Interviewer: The target is the TIR domain of human Toll-like receptor 6. Which site does this 93-residue minibinder cover?

Target sequence: LQFHAFISYSEHDSAWVKSELVPYLEKEDIQICLHERNFVPGKSIVENIINCIEKSYKSIFVLSPNFVQSEWCHYELYFAHHNLFHEGSNNLILILLEPIPQNSIPNKYHKLKALMTQRTYLQWPKEKSKRGLFWANIRAAF

Starting binder: SPPPVLLPFQGRAFEYEGTSADAMAEVLDIMRRRRGDVTPQLVVTFEFLFGMVEGYHDRYPEDDPDLRREMRRLRREARALLREFRRILRRRQ

Folding the sequences together gives this model.
């Protein structure tokens, strides 16, 4: 496959993604599909997104209150089926950038509520001294 | 004139030329051509795109009744094709 991963994130989280996550991954020689670099002019947006997702081994989701409010409705079906077809392989990396209040999650987002309850994510630590461990856990997921 | 369809991806809202029905039709057309090459990753990709277009349509429903009817038809066809792809994968297991 052409990419190790693609990253889904809210516009409001793009500063963190571009200043922290992408530079770390690329320093570790992890190839990331990004629309700024990999979308082909002249191809439809649908075709470009297909190329990005289909050619990526892993999916990285940067979760936050902003992501839940603006993006999650697009992903509920994806998450409901992801583990059924990948035979237990962990192709999904969830990063919790900011805490998501439980009462802010619409009731219809059943999979998101389950993920938050099961704590199946890597949390970005407030304490700078714990960030080395965060990055080690990110690297180990590849 | 109606506002453009916006497809969110990686922190950006991309303008799609056409209606949400046109976007669903394009997804369907591409996936129909892939019936002979169904893989787990293709199904994941199809689920992603279907969810993205359907999410936009649910948030910004069409006022035009002809477009609403067309989108209902396309959604039924997409769900049927997705079920077919899932059956193909299960038979290979």
């Amino acid at each position: 496959l052409q990419f190790h991963a693609f990253i889904s994130y809210s516009e409001h989280d793009s500063a963190w993604v571009k200043s922290e996550l992408v530079p770390y991954l690329e320093k570790e020689d992890i190839q990331i599909c990004l629309h700024e670099r990999n979308f082909v002019p002249g191809k439809s947006i649908v075709e470009n997104i297909i190329n990005c997702i289909e050619k990526s081994y892993k999916s990285i989701f940067v979760l936050s209150p902003n992501f839940v409010q603006s993006e999650w409705c697009h992903y509920e079906l994806y998450f409901a089926h992801h583990n059924l077809f990948h035979e237990g392989s962990n192709n999904l990396i969830l990063i919790l950038l900011e805490p998501i209040p439980q009462n802010s999650i619409p009731n219809k987002y059943h999979k998101l509520k389950a993920l938050m309850t099961q704590r199946t994510y890597l949390q970005w630590p407030k304490e700078k001294s714990k960030r080395g461990l965060f990055w080690a856990n990110i690297r180990a997921a590849f | 004139s109606p506002p453009p369809v916006l497809l969110p991806f990686q922190g950006r809202a991309f303008e799609y030329e056409g209606t949400s029905a046109d976007a669903m039709a394009e997804v369907l057309d591409i996936m129909r051509r892939r019936r002979g090459d169904v893989t787990p990753q293709l199904v994941v990709t199809f689920e992603f795109l279907f969810g993205m277009v359907e999410g936009y349509h649910d948030r910004y429903p069409e006022d035009d009744p002809d477009l609403r009817r067309e989108m209902r038809r396309l959604r039924r066809e997409a769900r049927a094709l997705l079920r077919e792809f899932r059956r193909i994968l299960r038979r290979r297991q």

Designer: A largely helical surface, with adjoining loops and a strand. The structures and rankings are all computed, so none of this is measured binding.

Interviewer: The starting binder is the current lead. What does Q10L/F14Y/M31V do to it?

Designer: Binder Q10 hydrogen-bonds to the target backbone at I7, C33 and H35. F14 rests on target H35, F39 and I45, and M31 grazes target I50. The variant ranks far worse. Y14 adds a hydrogen bond to target H35, but leucine cannot replace glutamine's side-chain bonds. That loss is the likely cause, though it isn't isolated.

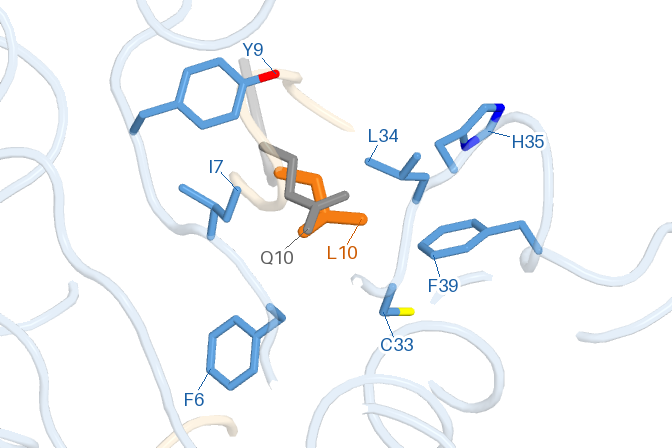
Q10L near target I7, C33 and H35, with the old side chain gray, the new one orange and target residues blue. Each close-up shows one of several predicted models, with close polar atoms joined by dashes; a bond that most other predictions lack is treated as absent in the text.

Interviewer: What about Q41I alone?

Designer: Q41, on the binder's second helix, hydrogen-bonds to the target backbone at I53 and S56. This probably ranks worse. Isoleucine touches target I53, E54 and F85 but cannot form those bonds, which may be the cost.

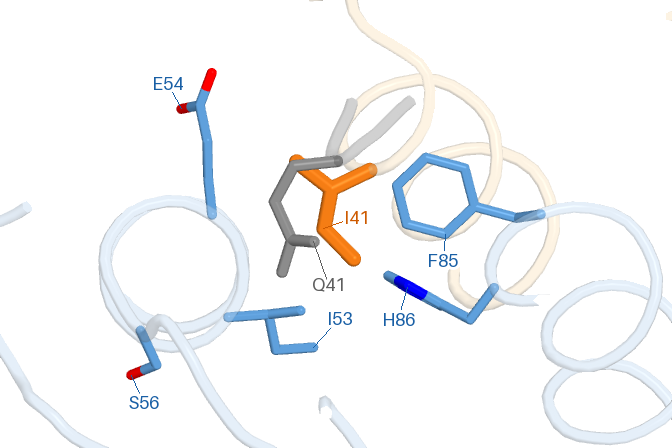
Q41I beside target I53, E54, S56 and F85.

Interviewer: And R34E/V44L/R59Y?

Designer: Binder R34 forms a salt bridge with target E54, V44 meets target Y78 and H86, and R59 brushes target Q69 and S70. The set ranks far worse, with no reliable placement of the binder. Repulsion between the new glutamate and target E54 is one possible reason.

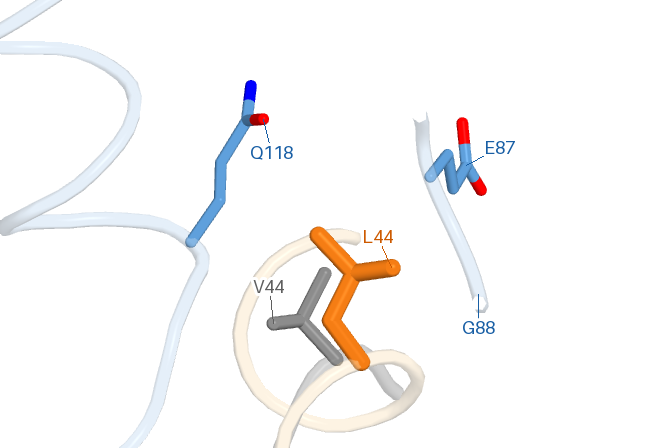
V44L near target E87, G88 and Q118, with the old binder overlaid on the new pose.

Interviewer: How does F48V fare?

Designer: F48 reaches from the second helix to target F6, I53, Y75 and Y78. Valine ranks about the same, so phenylalanine stays. The smaller side chain still meets target I53 and Y75, suggesting that an aromatic ring is optional here.

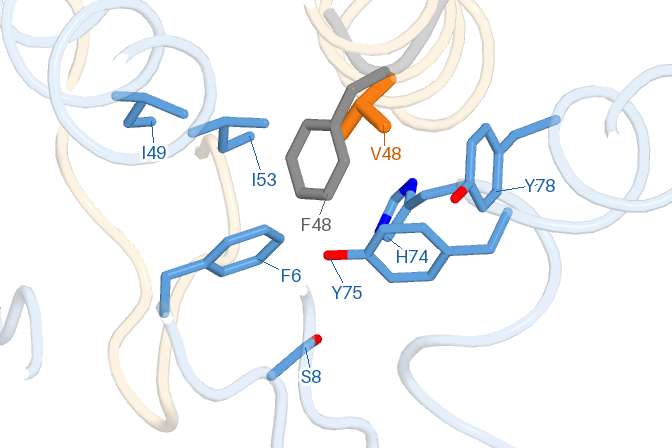
F48V among target F6, I53, Y75 and Y78.

Interviewer: And T45S, on the same helix?

Designer: Binder T45 sits against target I50 and I53. Serine ranks slightly better and enters the current lead. It keeps both contacts, while binder L42 now reaches target E54 and V44 reaches target I53. Removing a methyl group may let the helix settle closer.

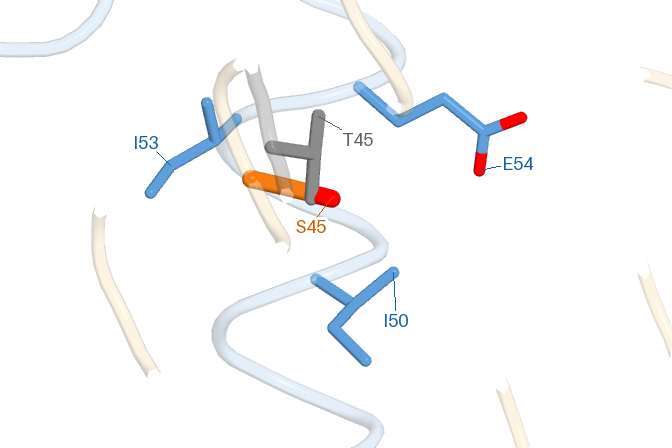
T45S beside target I50, I53 and E54.

Interviewer: What comes of Q10G/F14L/S45A?

Designer: Q10 bonds to the target backbone from a binder loop, F14 lies on target H35, F39 and I45, and S45 meets target I50 and I53. This round ranks worse. A45 keeps its partners and L14 loses target H35, while G10 retains only its backbone bond to target Y9. The missing glutamine side chain is the main suspect.

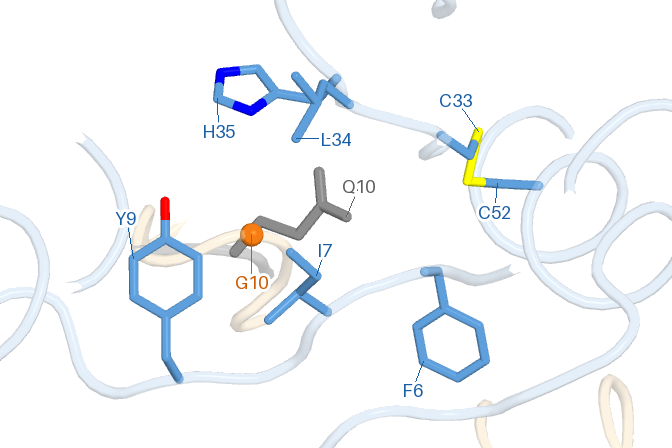
Q10G near target I7, Y9, C33 and H35.

Interviewer: How about F14L/Q41L/G51S?

Designer: Binder F14 covers that same patch, Q41 bonds to the backbone of target I53 and S56, and G51 skims target H74. Together the changes rank worse. L14 keeps its partners and S51 adds little, while L41 rests on target E54 and H86 without the backbone bonds. As with Q41I, losing the polar side chain may matter.

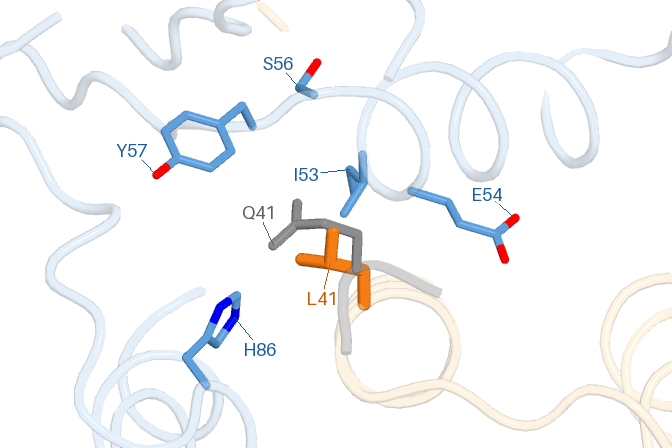
Q41L beside target I53, E54, S56 and H86.

Interviewer: What happens with E47H/R86Q/L89V?

Designer: Binder E47 lightly touches target Y78, H81 and F85. On the third helix, R86 meets target H81 and F85, and L89 meets that F85 too. The ranking is essentially unchanged, and the current lead stands. H47 and Q86 both hydrogen-bond to target H81, and V89 keeps its contact. The contacts don't explain why the added bonds bring no gain.

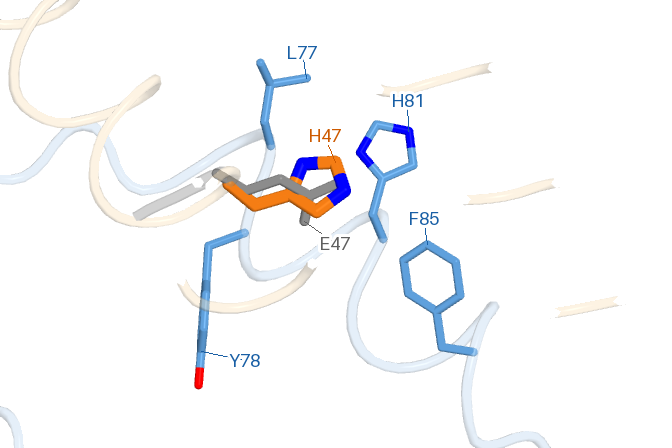
E47H near target L77, Y78, H81 and F85.

Interviewer: And F14L/V44M/L49M?

Designer: Binder F14 contacts target H35, F39 and I45, V44 contacts target I53 and Y78, and L49 contacts target V46, I49 and I50. Ranking slightly better, this becomes the current lead. L14 keeps target F39 and I45, M44 spans target Y78 and F85, and M49 retains its partners. Flexible methionines may fit these nonpolar surfaces more easily, but no single change can take the credit.

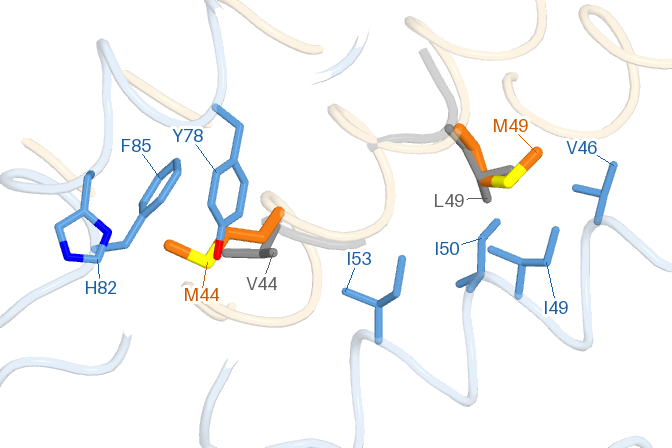
V44M/L49M with target V46, I49, I50, Y78 and F85.

Interviewer: Where does P8H/P40M/S45Y land?

Designer: Binder P8 lies against target E71 and H74, P40 grazes target F85, and S45 faces target I50 and I53. It ranks far worse. H8 keeps target H74, M40 reaches target F85 and H86, and Y45 adds target E54, but neighboring binder L42 and F46 lose contacts. A bulky tyrosine may wedge the helix away.

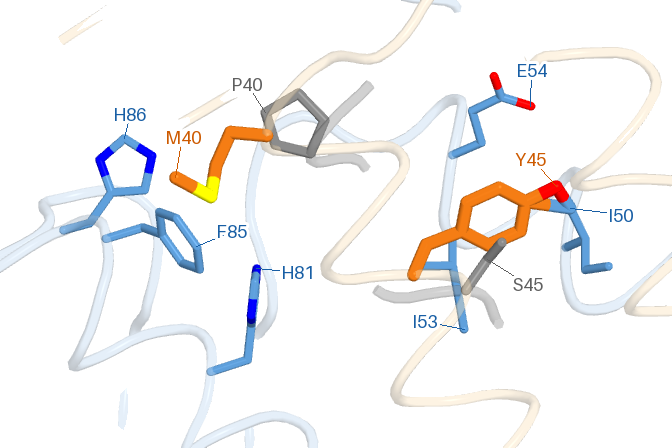
S45Y/P40M near target I50, I53, E54, F85 and H86.

Interviewer: What about F48I/G51S/L89V?

Designer: Binder F48 now touches target F6, I49, I53 and Y75, G51 just reaches target H74, and L89 rests on target F85. The variant ranks level with the current lead and isn't kept. I48 meets target I53, Y75 and Y78, S51 settles against target H74, and V89 holds its contact. Again, a smaller nonpolar residue seems adequate at 48.

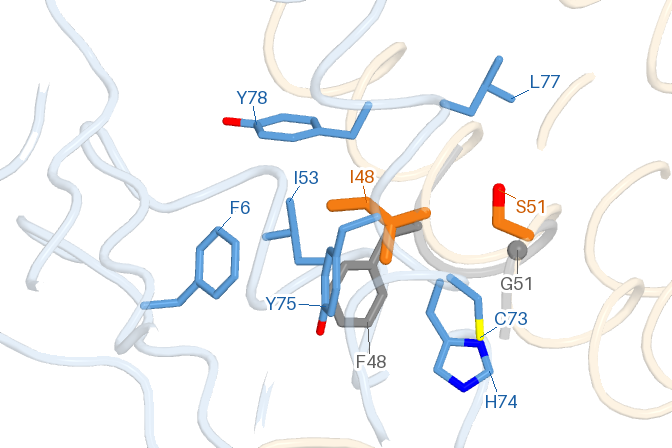
F48I/G51S among target I53, H74, Y75 and Y78.

Interviewer: And Q10L/M44L/R90Y?

Designer: Binder Q10 makes its backbone bonds and another to target H35, M44 touches target Y78 and F85, and R90 brushes target L84. This ranks far worse. The binder adopts a different pose, in which none of the new residues has a lasting target contact. Glutamine may help fix the orientation.

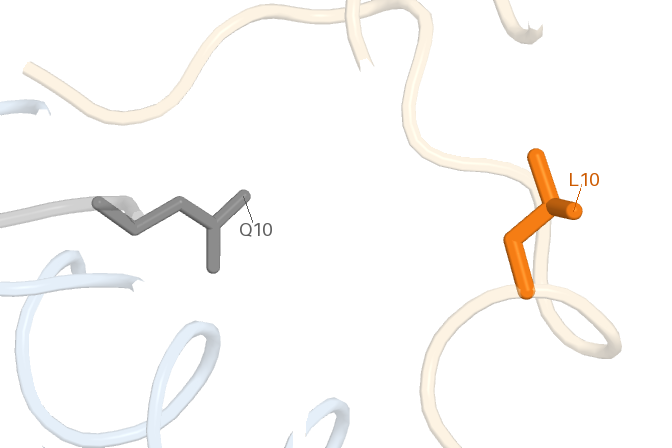
Q10L, with the old binder overlaid on the new pose.

Interviewer: How does S45A/E47A/F50L compare?

Designer: Binder S45 sits on target I50 and I53, E47 hardly reaches target H81, and F50 has no consistent partner. The combination ranks better and becomes the current lead. A45 adds target E54, A47 meets target L77 and H81, and L50 also reaches that L77. Binder Q41 regains backbone bonds that lapse with F14L/V44M/L49M. Smaller nonpolar side chains may seat the whole helix more snugly.

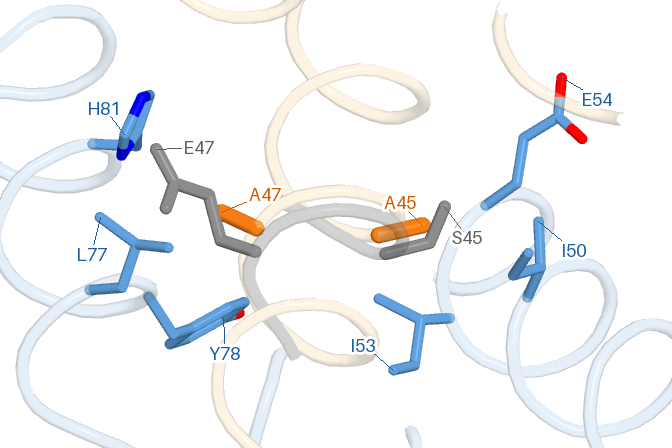
S45A/E47A beside target I50, I53, E54, L77 and H81.

Interviewer: What does Q10G/M44P/R86Q do?

Designer: Binder Q10 holds the target backbone, M44 now contacts target Y78, H81, H82 and H86, and R86 hydrogen-bonds to target H81. The result ranks worse. G10 keeps only its bond to target Y9, P44 touches target Y78 and F85, and Q86 meets target H81 without bonding. The recurring loss of Q10 is the likeliest explanation.

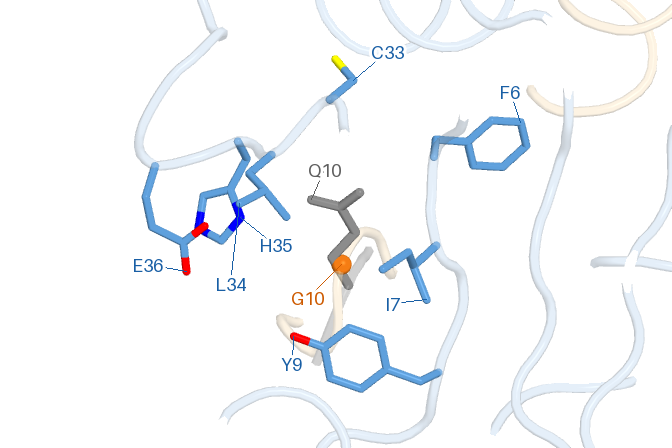
Q10G beside target I7, Y9, C33 and H35.

Interviewer: And P40R/M44P/A45S?

Designer: Binder P40 rests on target F85, M44 on target Y78 and the nearby histidines, and A45 on target I50, I53 and E54. The ranking hardly moves, so the current lead remains. R40 finds no stable partner, P44 keeps only target Y78, and S45 retains its contacts. The start of this helix appears tolerant, perhaps because proline is least disruptive near a helix's beginning.

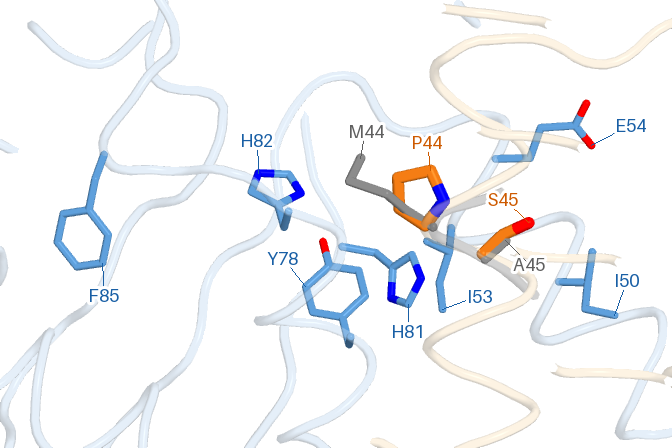
M44P/A45S near target I50, I53, E54 and Y78.

Interviewer: What follows from E26Y/I30H/F48E?

Designer: On the binder's first helix, E26 hydrogen-bonds to target S44, and I30 touches target E47 and I50. F48 occupies the nonpolar patch around target I53 and Y75. This round ranks far worse, and no dependable pose emerges. Burying a charge at 48 is plausibly costly, though the other changes may contribute.

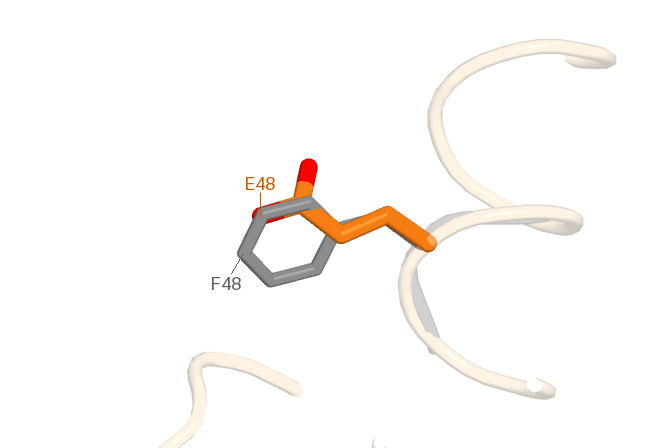
F48E, with the old binder superimposed on the new pose.

Interviewer: How about I30R/P40Y/M44N?

Designer: Binder I30 meets target E47 and I50, P40 meets target F85, and M44 meets target Y78 and the histidines. It ranks about even and isn't carried forward. R30 forms a salt bridge with target E47, Y40 hydrogen-bonds to target H82, N90 and the F85 backbone, and N44 bonds to target H81. Binder Q41 loses its backbone bonds, possibly offsetting those gains.

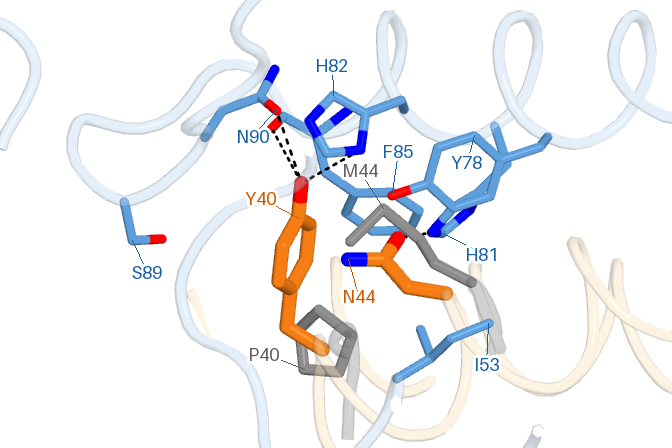
M44N/P40Y among target Y78, H81, H82, F85 and N90.

Interviewer: And R86Q by itself?

Designer: Binder R86 hydrogen-bonds to target H81 and touches target L84. Glutamine ranks about the same, so arginine stays. Q86 keeps the bond and meets target F85, suggesting that the positive charge is dispensable.

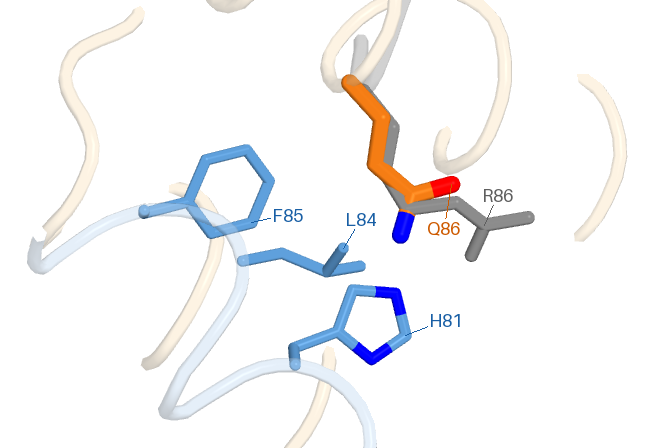
R86Q beside target H81, L84 and F85.

Interviewer: Which design ranks best overall?

Designer: The one carrying F14L/V44M/T45A/E47A/L49M/F50L. It ranks far better than the start, with a confidently predicted interface.

Its sequence: SPPPVLLPFQGRALEYEGTSADAMAEVLDIMRRRRGDVTPQLVMAFAFMLGMVEGYHDRYPEDDPDLRREMRRLRREARALLREFRRILRRRQ

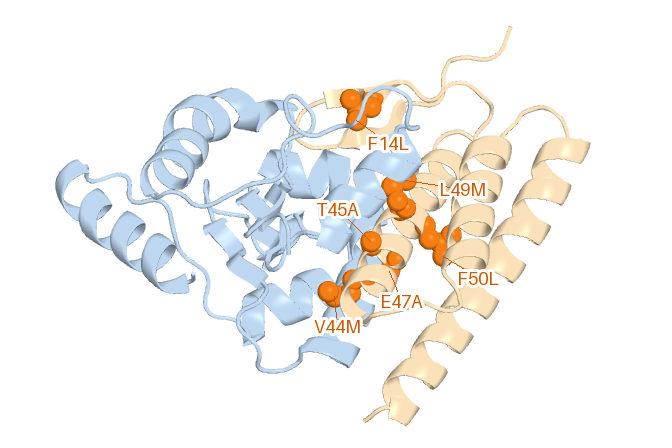
The whole final complex, with the target pale blue, the binder pale orange and side chains that differ from the start as orange spheres.

Interviewer: So what does this target want from a binder?

Designer: The predictions favor a polar anchor beside a broad nonpolar contact. Keep glutamine at binder position 10, bonding to the backbone of target I7, C33 and H35. Every variant replacing it ranks worse, although each includes other changes. Glutamine also seems preferable to isoleucine or leucine at 41, even though its bonds come and go.

Along the second helix, they favor alanine or serine at 45, against target I50 and I53, and nonpolar residues at 48 and 49. Phenylalanine, isoleucine and valine all serve at 48. The best design also puts A47 and L50 against target L77, and F9 and L14 against target F39, though their separate contributions are unknown. Binder positions 40, 44, 86 and 89 allow some variety.

For predicted binding, avoid bulk at 45, a negative charge at 48, and an acidic residue at 34 facing target E54. Each of those cautions is inferred from combined changes. Extra hydrogen bonds around target H81 bring no clear advantage in these variants, so the predictions favor preserving the anchor and fitting the helix closely.